# Amino acid swaps in a minibinder against a Bacillus SH3b domain

The target was an SH3b domain-containing protein from the Bacillus cereus group.

Target sequence: MLKRKMSVFVLSFLTLAATFFPSGHAAFADGPGYYTVMSNGEYVNMRSGPSTRYGIMLAYKPGSFLYVDCYKHGAYITGYYGTSNIWNHVYDPNLNTYGYISDTYMYTGSSSPVVPMCHSDR

Starting binder sequence: MKLTADELIEAQEKLIKIKKEKGLETERDEILLKNVKKDKNFFIDLESLIKLTRKFIKYYEKQKQ

Backbone model:
Amino acid sequence: MLKRKMSVFVLSFLTLAATFFPSGHAAFADGPGYYTVMSNGEYVNMRSGPSTRYGIMLAYKPGSFLYVDCYKHGAYITGYYGTSNIWNHVYDPNLNTYGYISDTYMYTGSSSPVVPMCHSDR
Amino acid sequence: MKLTADELIEAQEKLIKIKKEKGLETERDEILLKNVKKDKNFFIDLESLIKLTRKFIKYYEKQKQ
């Protein structure tokens, strides 16, 4: 387990950066930052791409926190929060691993994207 | 912890009220609230979830609409 002081410092920096996002058009909660996964108790898969055709890299219990920096459109998934083709690009700092999780399993404060669309190189 | 789950419930109820007053969707928040009311141990990291909820409260309180 990483020390709480490190997590607090990372959260503080991310929170400060996120406060600069425009609030008027997108109704973004806080932009890029740590958000949690949600399910009915089943593990939530992180995949290597924005579709079930991509391999499962890791799986997360509900309430796990991951850093979300951008989103893509991908396969339509019917999940915990309903049906969507929004996939969040996420980072697990404990494992230094990136991947994609369907927005239907994420609690971001909105059913619309809360982060910018990923650049084409992702 | 039992007190931590009650704090999440209180924070989520406040968030839902603010979002409704501003005409924002609350469906995802209400599902979270229902789950923690049904099972206080449903989420593995209540402290972080409370902090996230409080950040949403601050953000949406400052929204004009």
């Amino acid at each position: 387990m990483l020390k709480r002081k490190m997590s607090v410092f990372v959260l503080s920096f991310l929170t400060l950066a996120a406060t600069f996002f425009p609030s008027g058009h997108a109704a973004f909660a806080d932009g890029p930052g740590y958000y949690t996964v949600m399910s009915n108790g089943e593990y939530v898969n992180m995949r290597s791409g924005p579709s079930t055709r991509y391999g499962i890299m890791l799986a997360y219990k509900p309430g796990s926190f991951l850093y979300v920096d951008c989103y893509k459109h991908g396969a339509y998934i019917t999940g915990y929060y309903g049906t969507s083709n929004i996939w969040n690009h996420v980072y697990d700092p404990n494992l230094n691993t990136y991947g994609y999780i369907s927005d239907t399993y994420m609690y971001t404060g909105s059913s619309s994207p809360v982060v910018p669309m990923c650049h084409s190189d992702r | 912890m039992k007190l931590t789950a009650d704090e999440l419930i209180e924070a989520q109820e406040k968030l839902i009220k603010i979002k409704k007053e501003k005409g924002l969707e609350t469906e995802r928040d209400e599902i979270l609230l229902k789950n923690v009311k049904k099972d206080k141990n449903f989420f593995i990291d209540l402290e972080s979830l409370i902090k996230l909820t409080r950040k949403f409260i601050k953000y949406y309180e400052k929204q004009k609409q």

All structures were computer models, and all effects on binding were predicted from them rather than measured.

## Mutant 1: aspartate 29 to alanine, phenylalanine 43 to methionine, serine 48 to asparagine

Together, these swaps in the binder improved predicted binding over the starting design. Asn48, in helix 3, kept the serine's packing against target Phe65 and added a hydrogen bond to the backbone of target Gly63. Ala29, in helix 2, gave up the aspartate's packing and hydrogen bond with target Tyr107, and loop position 43 lost touch with target Met38. The binder shifted, and its Thr53 now hydrogen-bonded to Tyr107. No swap could be credited alone, and all three were carried forward in the reference, the best design so far.

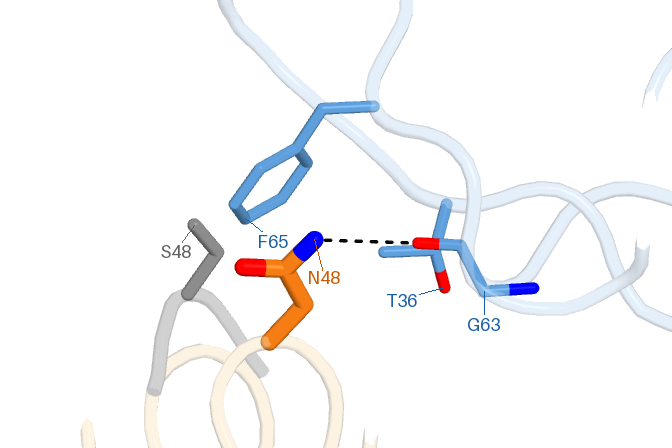
Serine 48 to asparagine, with the old side chain in gray, the new one in orange, and target Thr36, Gly63 and Phe65 in blue. Each close-up shows one of several predicted models, with close polar atoms joined by dashes; the text follows the consensus of the predictions, so the two can differ.

## Mutant 2: arginine 28 to alanine, phenylalanine 42 to lysine

The calculation strongly disfavored this pair relative to the reference and could not place the binder reliably. Arg28, in helix 2, had lain against target Tyr81 and Ser111 and held target Asp103 through a salt bridge and a hydrogen bond to its backbone. Alanine has neither the reach nor the charge for this role, although replacing loop residue Phe42, which had rested on target Asn40, may also have mattered.

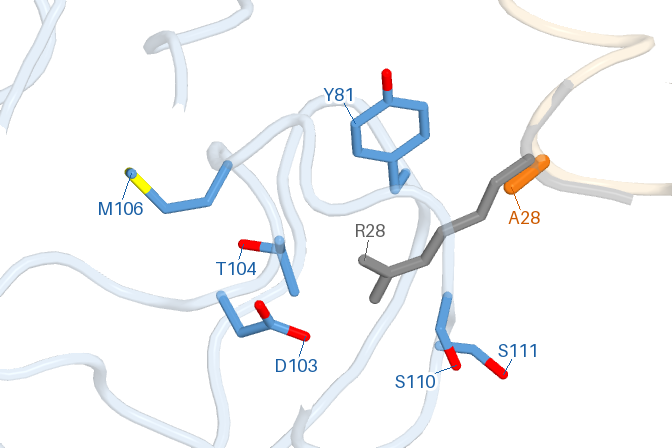
Arginine 28 to alanine, overlaid on the reference pose near target Tyr81, Asp103 and Ser111.

## Mutant 3: arginine 28 to glutamine, leucine 52 to isoleucine

Predicted binding was greatly reduced, and no dependable model of the complex emerged. Glutamine can form hydrogen bonds but cannot make a salt bridge with target Asp103. Leu52, in helix 3, had nestled against target Tyr35, Thr36 and Tyr107, where isoleucine, branched nearer the backbone, may have fitted poorly.

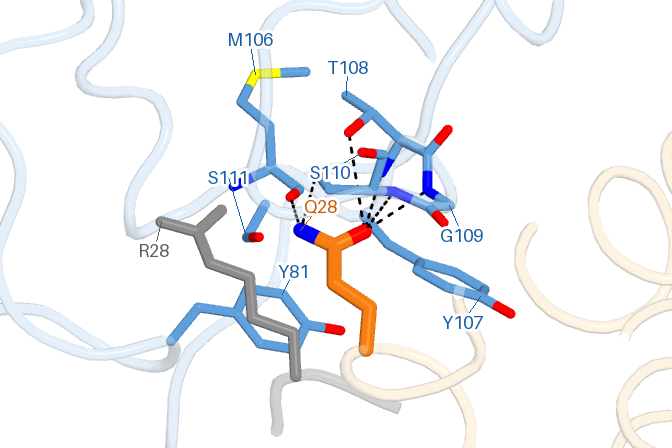
Arginine 28 to glutamine, with target Tyr81, Tyr107 and Ser111.

## Mutant 4: arginine 28 to proline, isoleucine 44 to lysine, lysine 55 to alanine

This combination was predicted to be very harmful, and the binder's position became uncertain. Proline removed the charge facing target Asp103 and probably distorted helix 2. The other swaps put a charge where loop residue Ile44 had met target Pro62 and shortened Lys55, in helix 3, which had only grazed target Ala27 and Ala29.

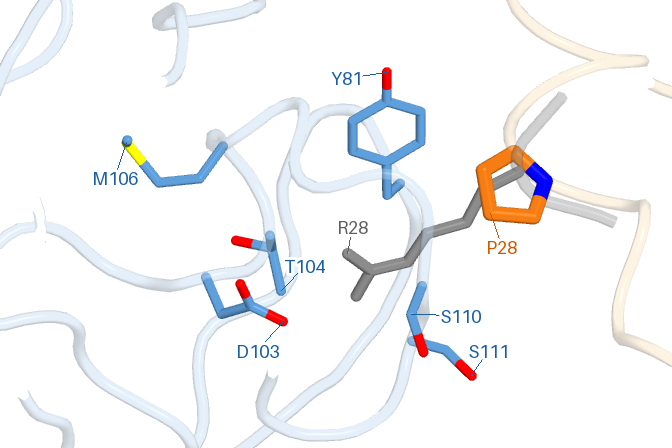
Arginine 28 to proline, overlaid on the reference pose beside target Tyr81 and Asp103.

## Mutant 5: glutamate 25 to asparagine, lysine 51 to asparagine, leucine 52 to isoleucine

The swaps were predicted to weaken binding sharply, leaving no trustworthy pose. Loop residue Glu25 had merely brushed target Gly109 through Ser111, and Lys51, in helix 3, had made no lasting contact. Suspicion therefore fell on the well-packed Leu52, though its swap was not isolated.

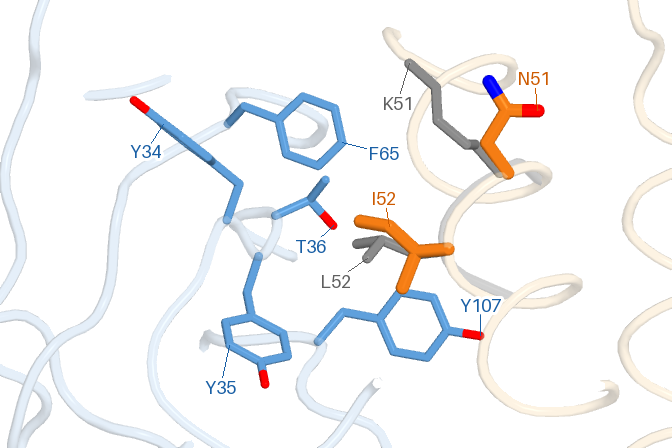
Leucine 52 to isoleucine and lysine 51 to asparagine, overlaid on the reference pose with target Tyr35, Thr36 and Tyr107.

## Mutant 6: phenylalanine 42 to methionine, lysine 51 to proline

Predicted binding was greatly improved. The contacts did not explain why: Met42 lost the phenylalanine's packing against target Asn40, and neither lysine nor proline at position 51 engaged the target steadily. Proline usually disturbs a helix, so the result was no general recommendation for it. This mutant, with both swaps, became the reference.

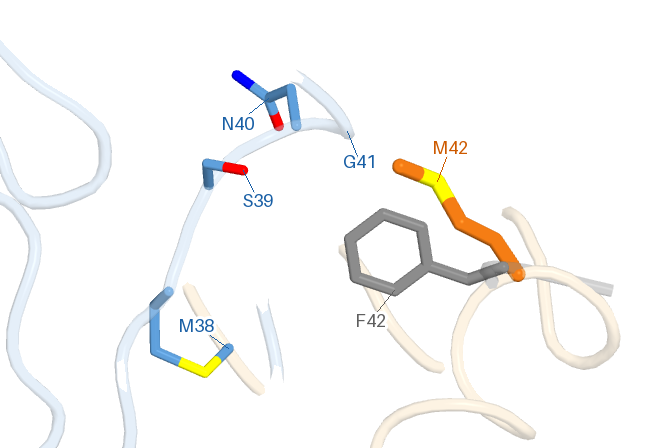
Phenylalanine 42 to methionine, beside target Met38 through Gly41.

## Mutant 7: glutamine 12 to serine, phenylalanine 56 to tyrosine

This mutant was heavily disfavored by the calculation, which left its placement unresolved. Gln12, in helix 1, had hydrogen-bonded to target Tyr107, perhaps beyond serine's reach. Phe56, in helix 3, had fitted against target Tyr35, Tyr107, Thr108 and Gly109, where an added hydroxyl might have lacked room or a partner.

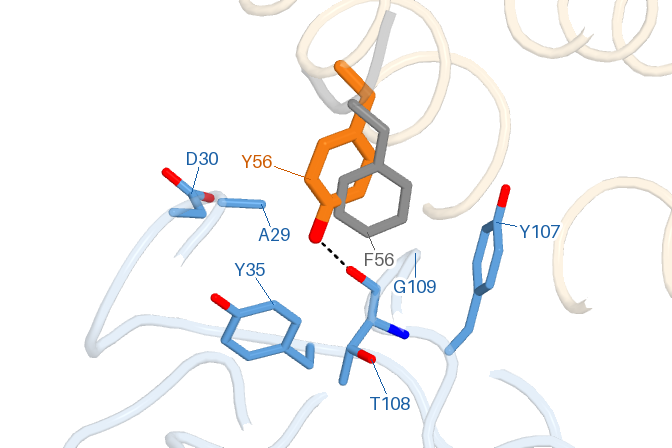
Phenylalanine 56 to tyrosine, among target Tyr35, Tyr107, Thr108 and Gly109.

## Mutant 8: arginine 28 to tyrosine, leucine 52 to tyrosine, phenylalanine 56 to leucine

A large reduction in predicted binding followed, with no reliable complex to inspect. The mutant lost the charge paired with target Asp103 and reshaped two side chains that had lain against target Tyr35 and Tyr107, enlarging one and shrinking the other. Any of these changes could have been responsible.

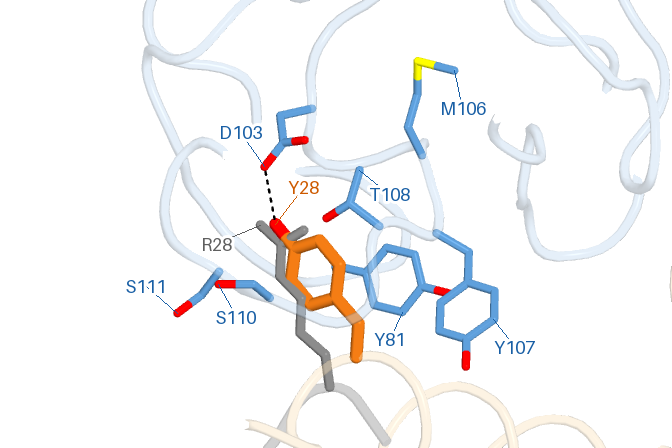
Arginine 28 to tyrosine, with target Tyr81, Asp103 and Tyr107.

## Mutant 9: leucine 46 to proline, leucine 52 to serine

These helix 3 swaps were jointly predicted to be highly harmful, and the pose was uncertain. Leu46 had leaned on target Pro62, and Leu52 on target Tyr35 and Tyr107. Small, polar serine probably could not cover those rings, while proline may have altered the local backbone.

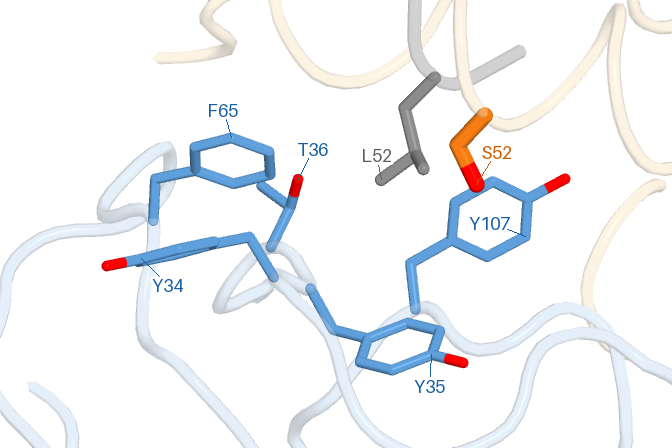
Leucine 52 to serine, with target Tyr35, Phe65 and Tyr107.

## Mutant 10: arginine 28 to lysine, methionine 42 to asparagine, leucine 52 to phenylalanine

The calculation strongly disfavored this set. Lys28 preserved the salt bridge to target Asp103, and Asn42, like the methionine, made no persistent contact. Phe52, however, left target Tyr107 and lay against target Tyr34, Tyr35 and Phe65. Binder Phe56 also parted from Tyr35, and binder Tyr60 lost its hydrogen bond to the backbone of target Gly109, suggesting that the bulky ring had disturbed packing along helix 3.

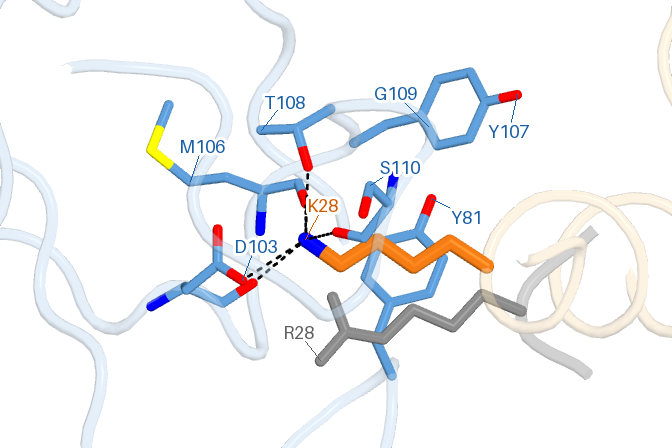
Arginine 28 to lysine, with target Tyr81, Asp103, Met106 and Thr108.

## Mutant 11: isoleucine 31 to valine, lysine 55 to tryptophan, phenylalanine 56 to asparagine

Predicted binding was much reduced, and the model offered no credible placement. Asparagine put a small polar group where a ring had met target Tyr35 and Tyr107, a plausible cause. Trimming Ile31, the helix 2 neighbor of target Tyr81, or adding tryptophan's bulk where Lys55 had skimmed target Asp30 could also have contributed.

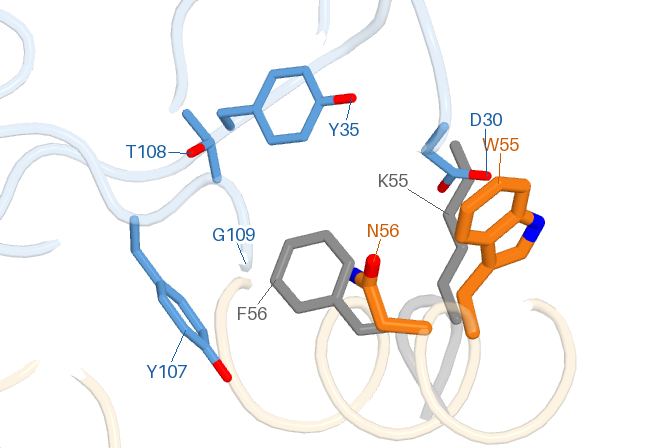
Phenylalanine 56 to asparagine and lysine 55 to tryptophan, overlaid on the reference pose with target Asp30, Tyr35 and Tyr107.

## Mutant 12: glutamate 25 to tyrosine, phenylalanine 56 to glutamate

This pair was predicted to weaken binding greatly. The binder shifted, and Glu56 abandoned the phenylalanine's site to touch only target Phe28, probably because a charged group suited that site poorly. Binder Lys19 also lost its hydrogen bond to the backbone of target Gly109. New contacts, including those of Tyr25 with target Gly109 and Ser110, did not compensate.

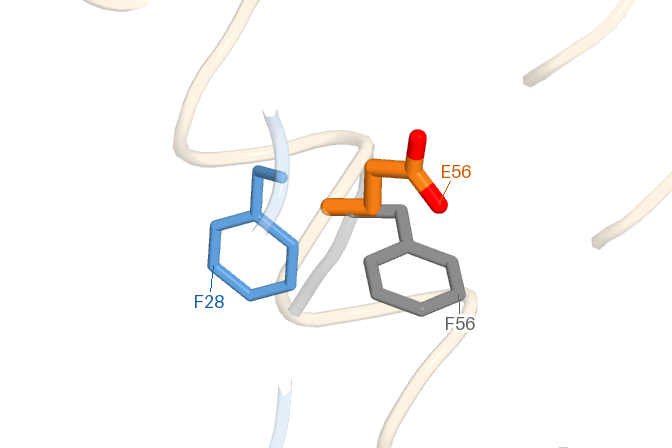
Phenylalanine 56 to glutamate near target Phe28, with the old binder overlaid on the new pose.

## Mutant 13: arginine 28 to lysine

Alone, this swap was predicted to be harmless, with essentially no gain, so the reference kept arginine. Lysine retained the packing against target Tyr81 and the salt bridge to target Asp103, and added hydrogen bonds to target Met106, Thr108 and Ser110. A long, positive side chain apparently sufficed. The loss in mutant 10 thus probably arose from its other swaps, most plausibly Phe52.

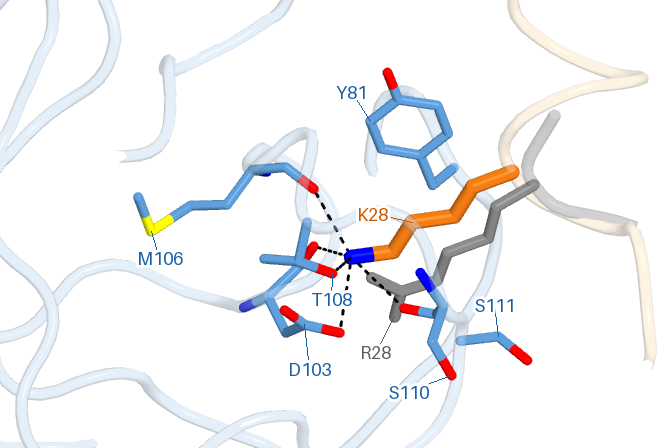
Arginine 28 to lysine near target Tyr81 and Asp103, with the old binder overlaid on the new pose.

## Mutant 14: phenylalanine 56 to leucine

This single swap sharply reduced predicted binding and left the pose in doubt. Because leucine is also hydrophobic, the site formed by target Tyr35 and Tyr107 through Gly109 seemed to need the size and flat shape of the phenyl ring as well.

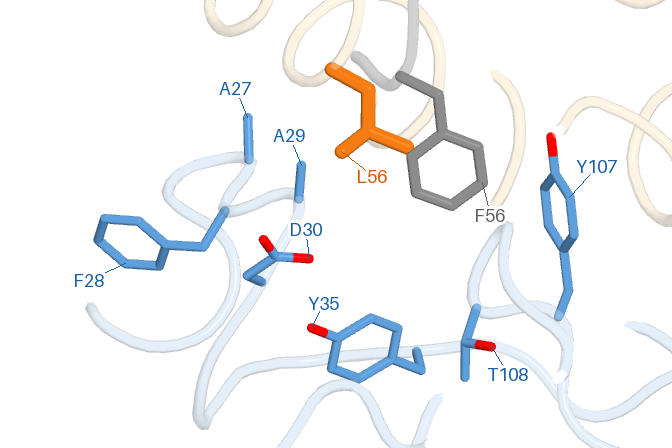
Phenylalanine 56 to leucine, with target Tyr35, Tyr107 and Thr108.

## Mutant 15: leucine 46 to lysine

Lysine here was predicted to be very harmful, and no convincing complex was found. Leu46 had touched only target Pro62, which hardly explained so large an effect. The charge may have spoiled that nonpolar contact or the binder's own packing.

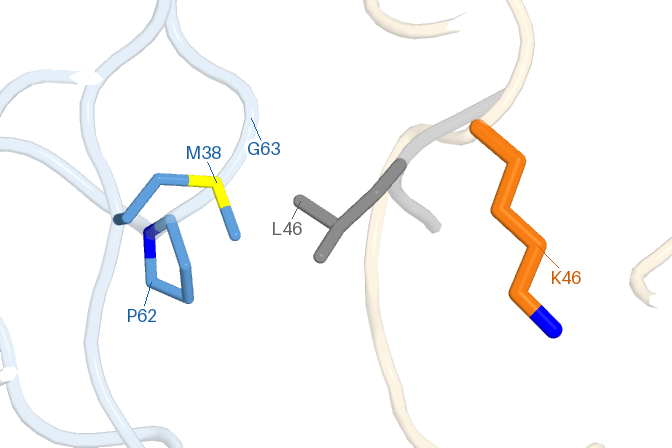
Leucine 46 to lysine, overlaid on the reference pose with target Met38, Pro62 and Gly63.

## Mutant 16: leucine 49 to valine

The calculation strongly favored this swap. Val49, in helix 3, kept the leucine's contacts with target Met38 and Tyr107 but no longer reached target Thr36. Elsewhere, binder Ile31 gained packing against target Tyr80, binder Leu32 met target Met38, and binder Asp45 formed a backbone-to-backbone hydrogen bond with target Pro62. The smaller side chain may have let its neighbors settle closer. This mutant became the reference.

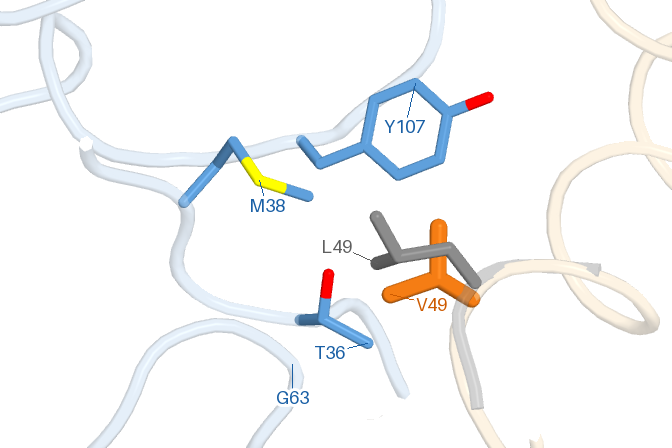
Leucine 49 to valine near target Thr36, Met38 and Tyr107, with the old binder overlaid on the new pose.

## Mutant 17: glutamate 21 to arginine

Predicted binding was essentially unchanged. Neither side chain at this helix 1 position made a stable contact with the target, which probably explained why reversing the charge mattered so little. The swap was not kept.

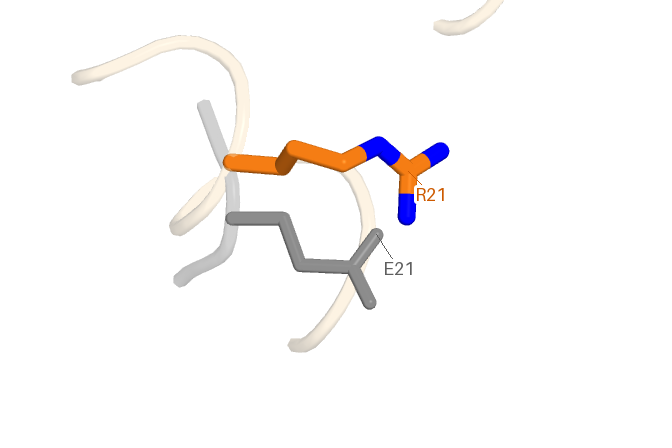
Glutamate 21 to arginine, with no target residue near enough to be drawn.

## The resulting design and the target's preferences

Mutant 16 was the best overall, with a confidently modelled interface and predicted binding far better than at the start. It carried aspartate 29 to alanine, phenylalanine 42 to methionine, phenylalanine 43 to methionine, serine 48 to asparagine, leucine 49 to valine and lysine 51 to proline.

Final binder sequence: MKLTADELIEAQEKLIKIKKEKGLETERAEILLKNVKKDKNMMIDLENVIPLTRKFIKYYEKQKQ

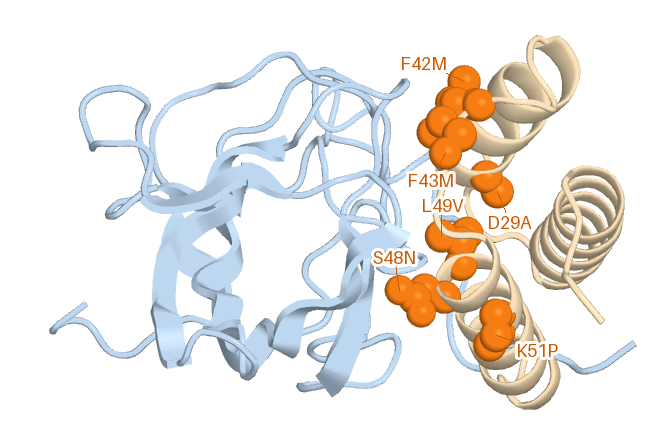
The whole final complex, with the target in pale blue, the binder in pale orange and the side chains changed from the start as orange spheres.

The predictions favored a long, positive side chain, arginine or lysine, at binder position 28, facing target Asp103. Against target Tyr35 and Tyr107 they favored phenylalanine at 56 and, on the evidence of combined swaps only, leucine at 52. They also preferred a compact valine at 49 beside target Met38, and leucine over lysine at 46. Hydrogen bonds surrounded this packing, from binder Gln12 and Thr53 to target Tyr107, from binder Asn48 to target Gly63, and from binder Lys19 and Tyr60 to target Gly109, though none was tested alone.

The calculations argued against removing the charge at 28, introducing one at 46 or 56, or reshaping 52 and 56, even with chemically similar residues. On this aromatic surface, predicted binding appeared to depend on a side chain's exact shape as well as its hydrophobicity.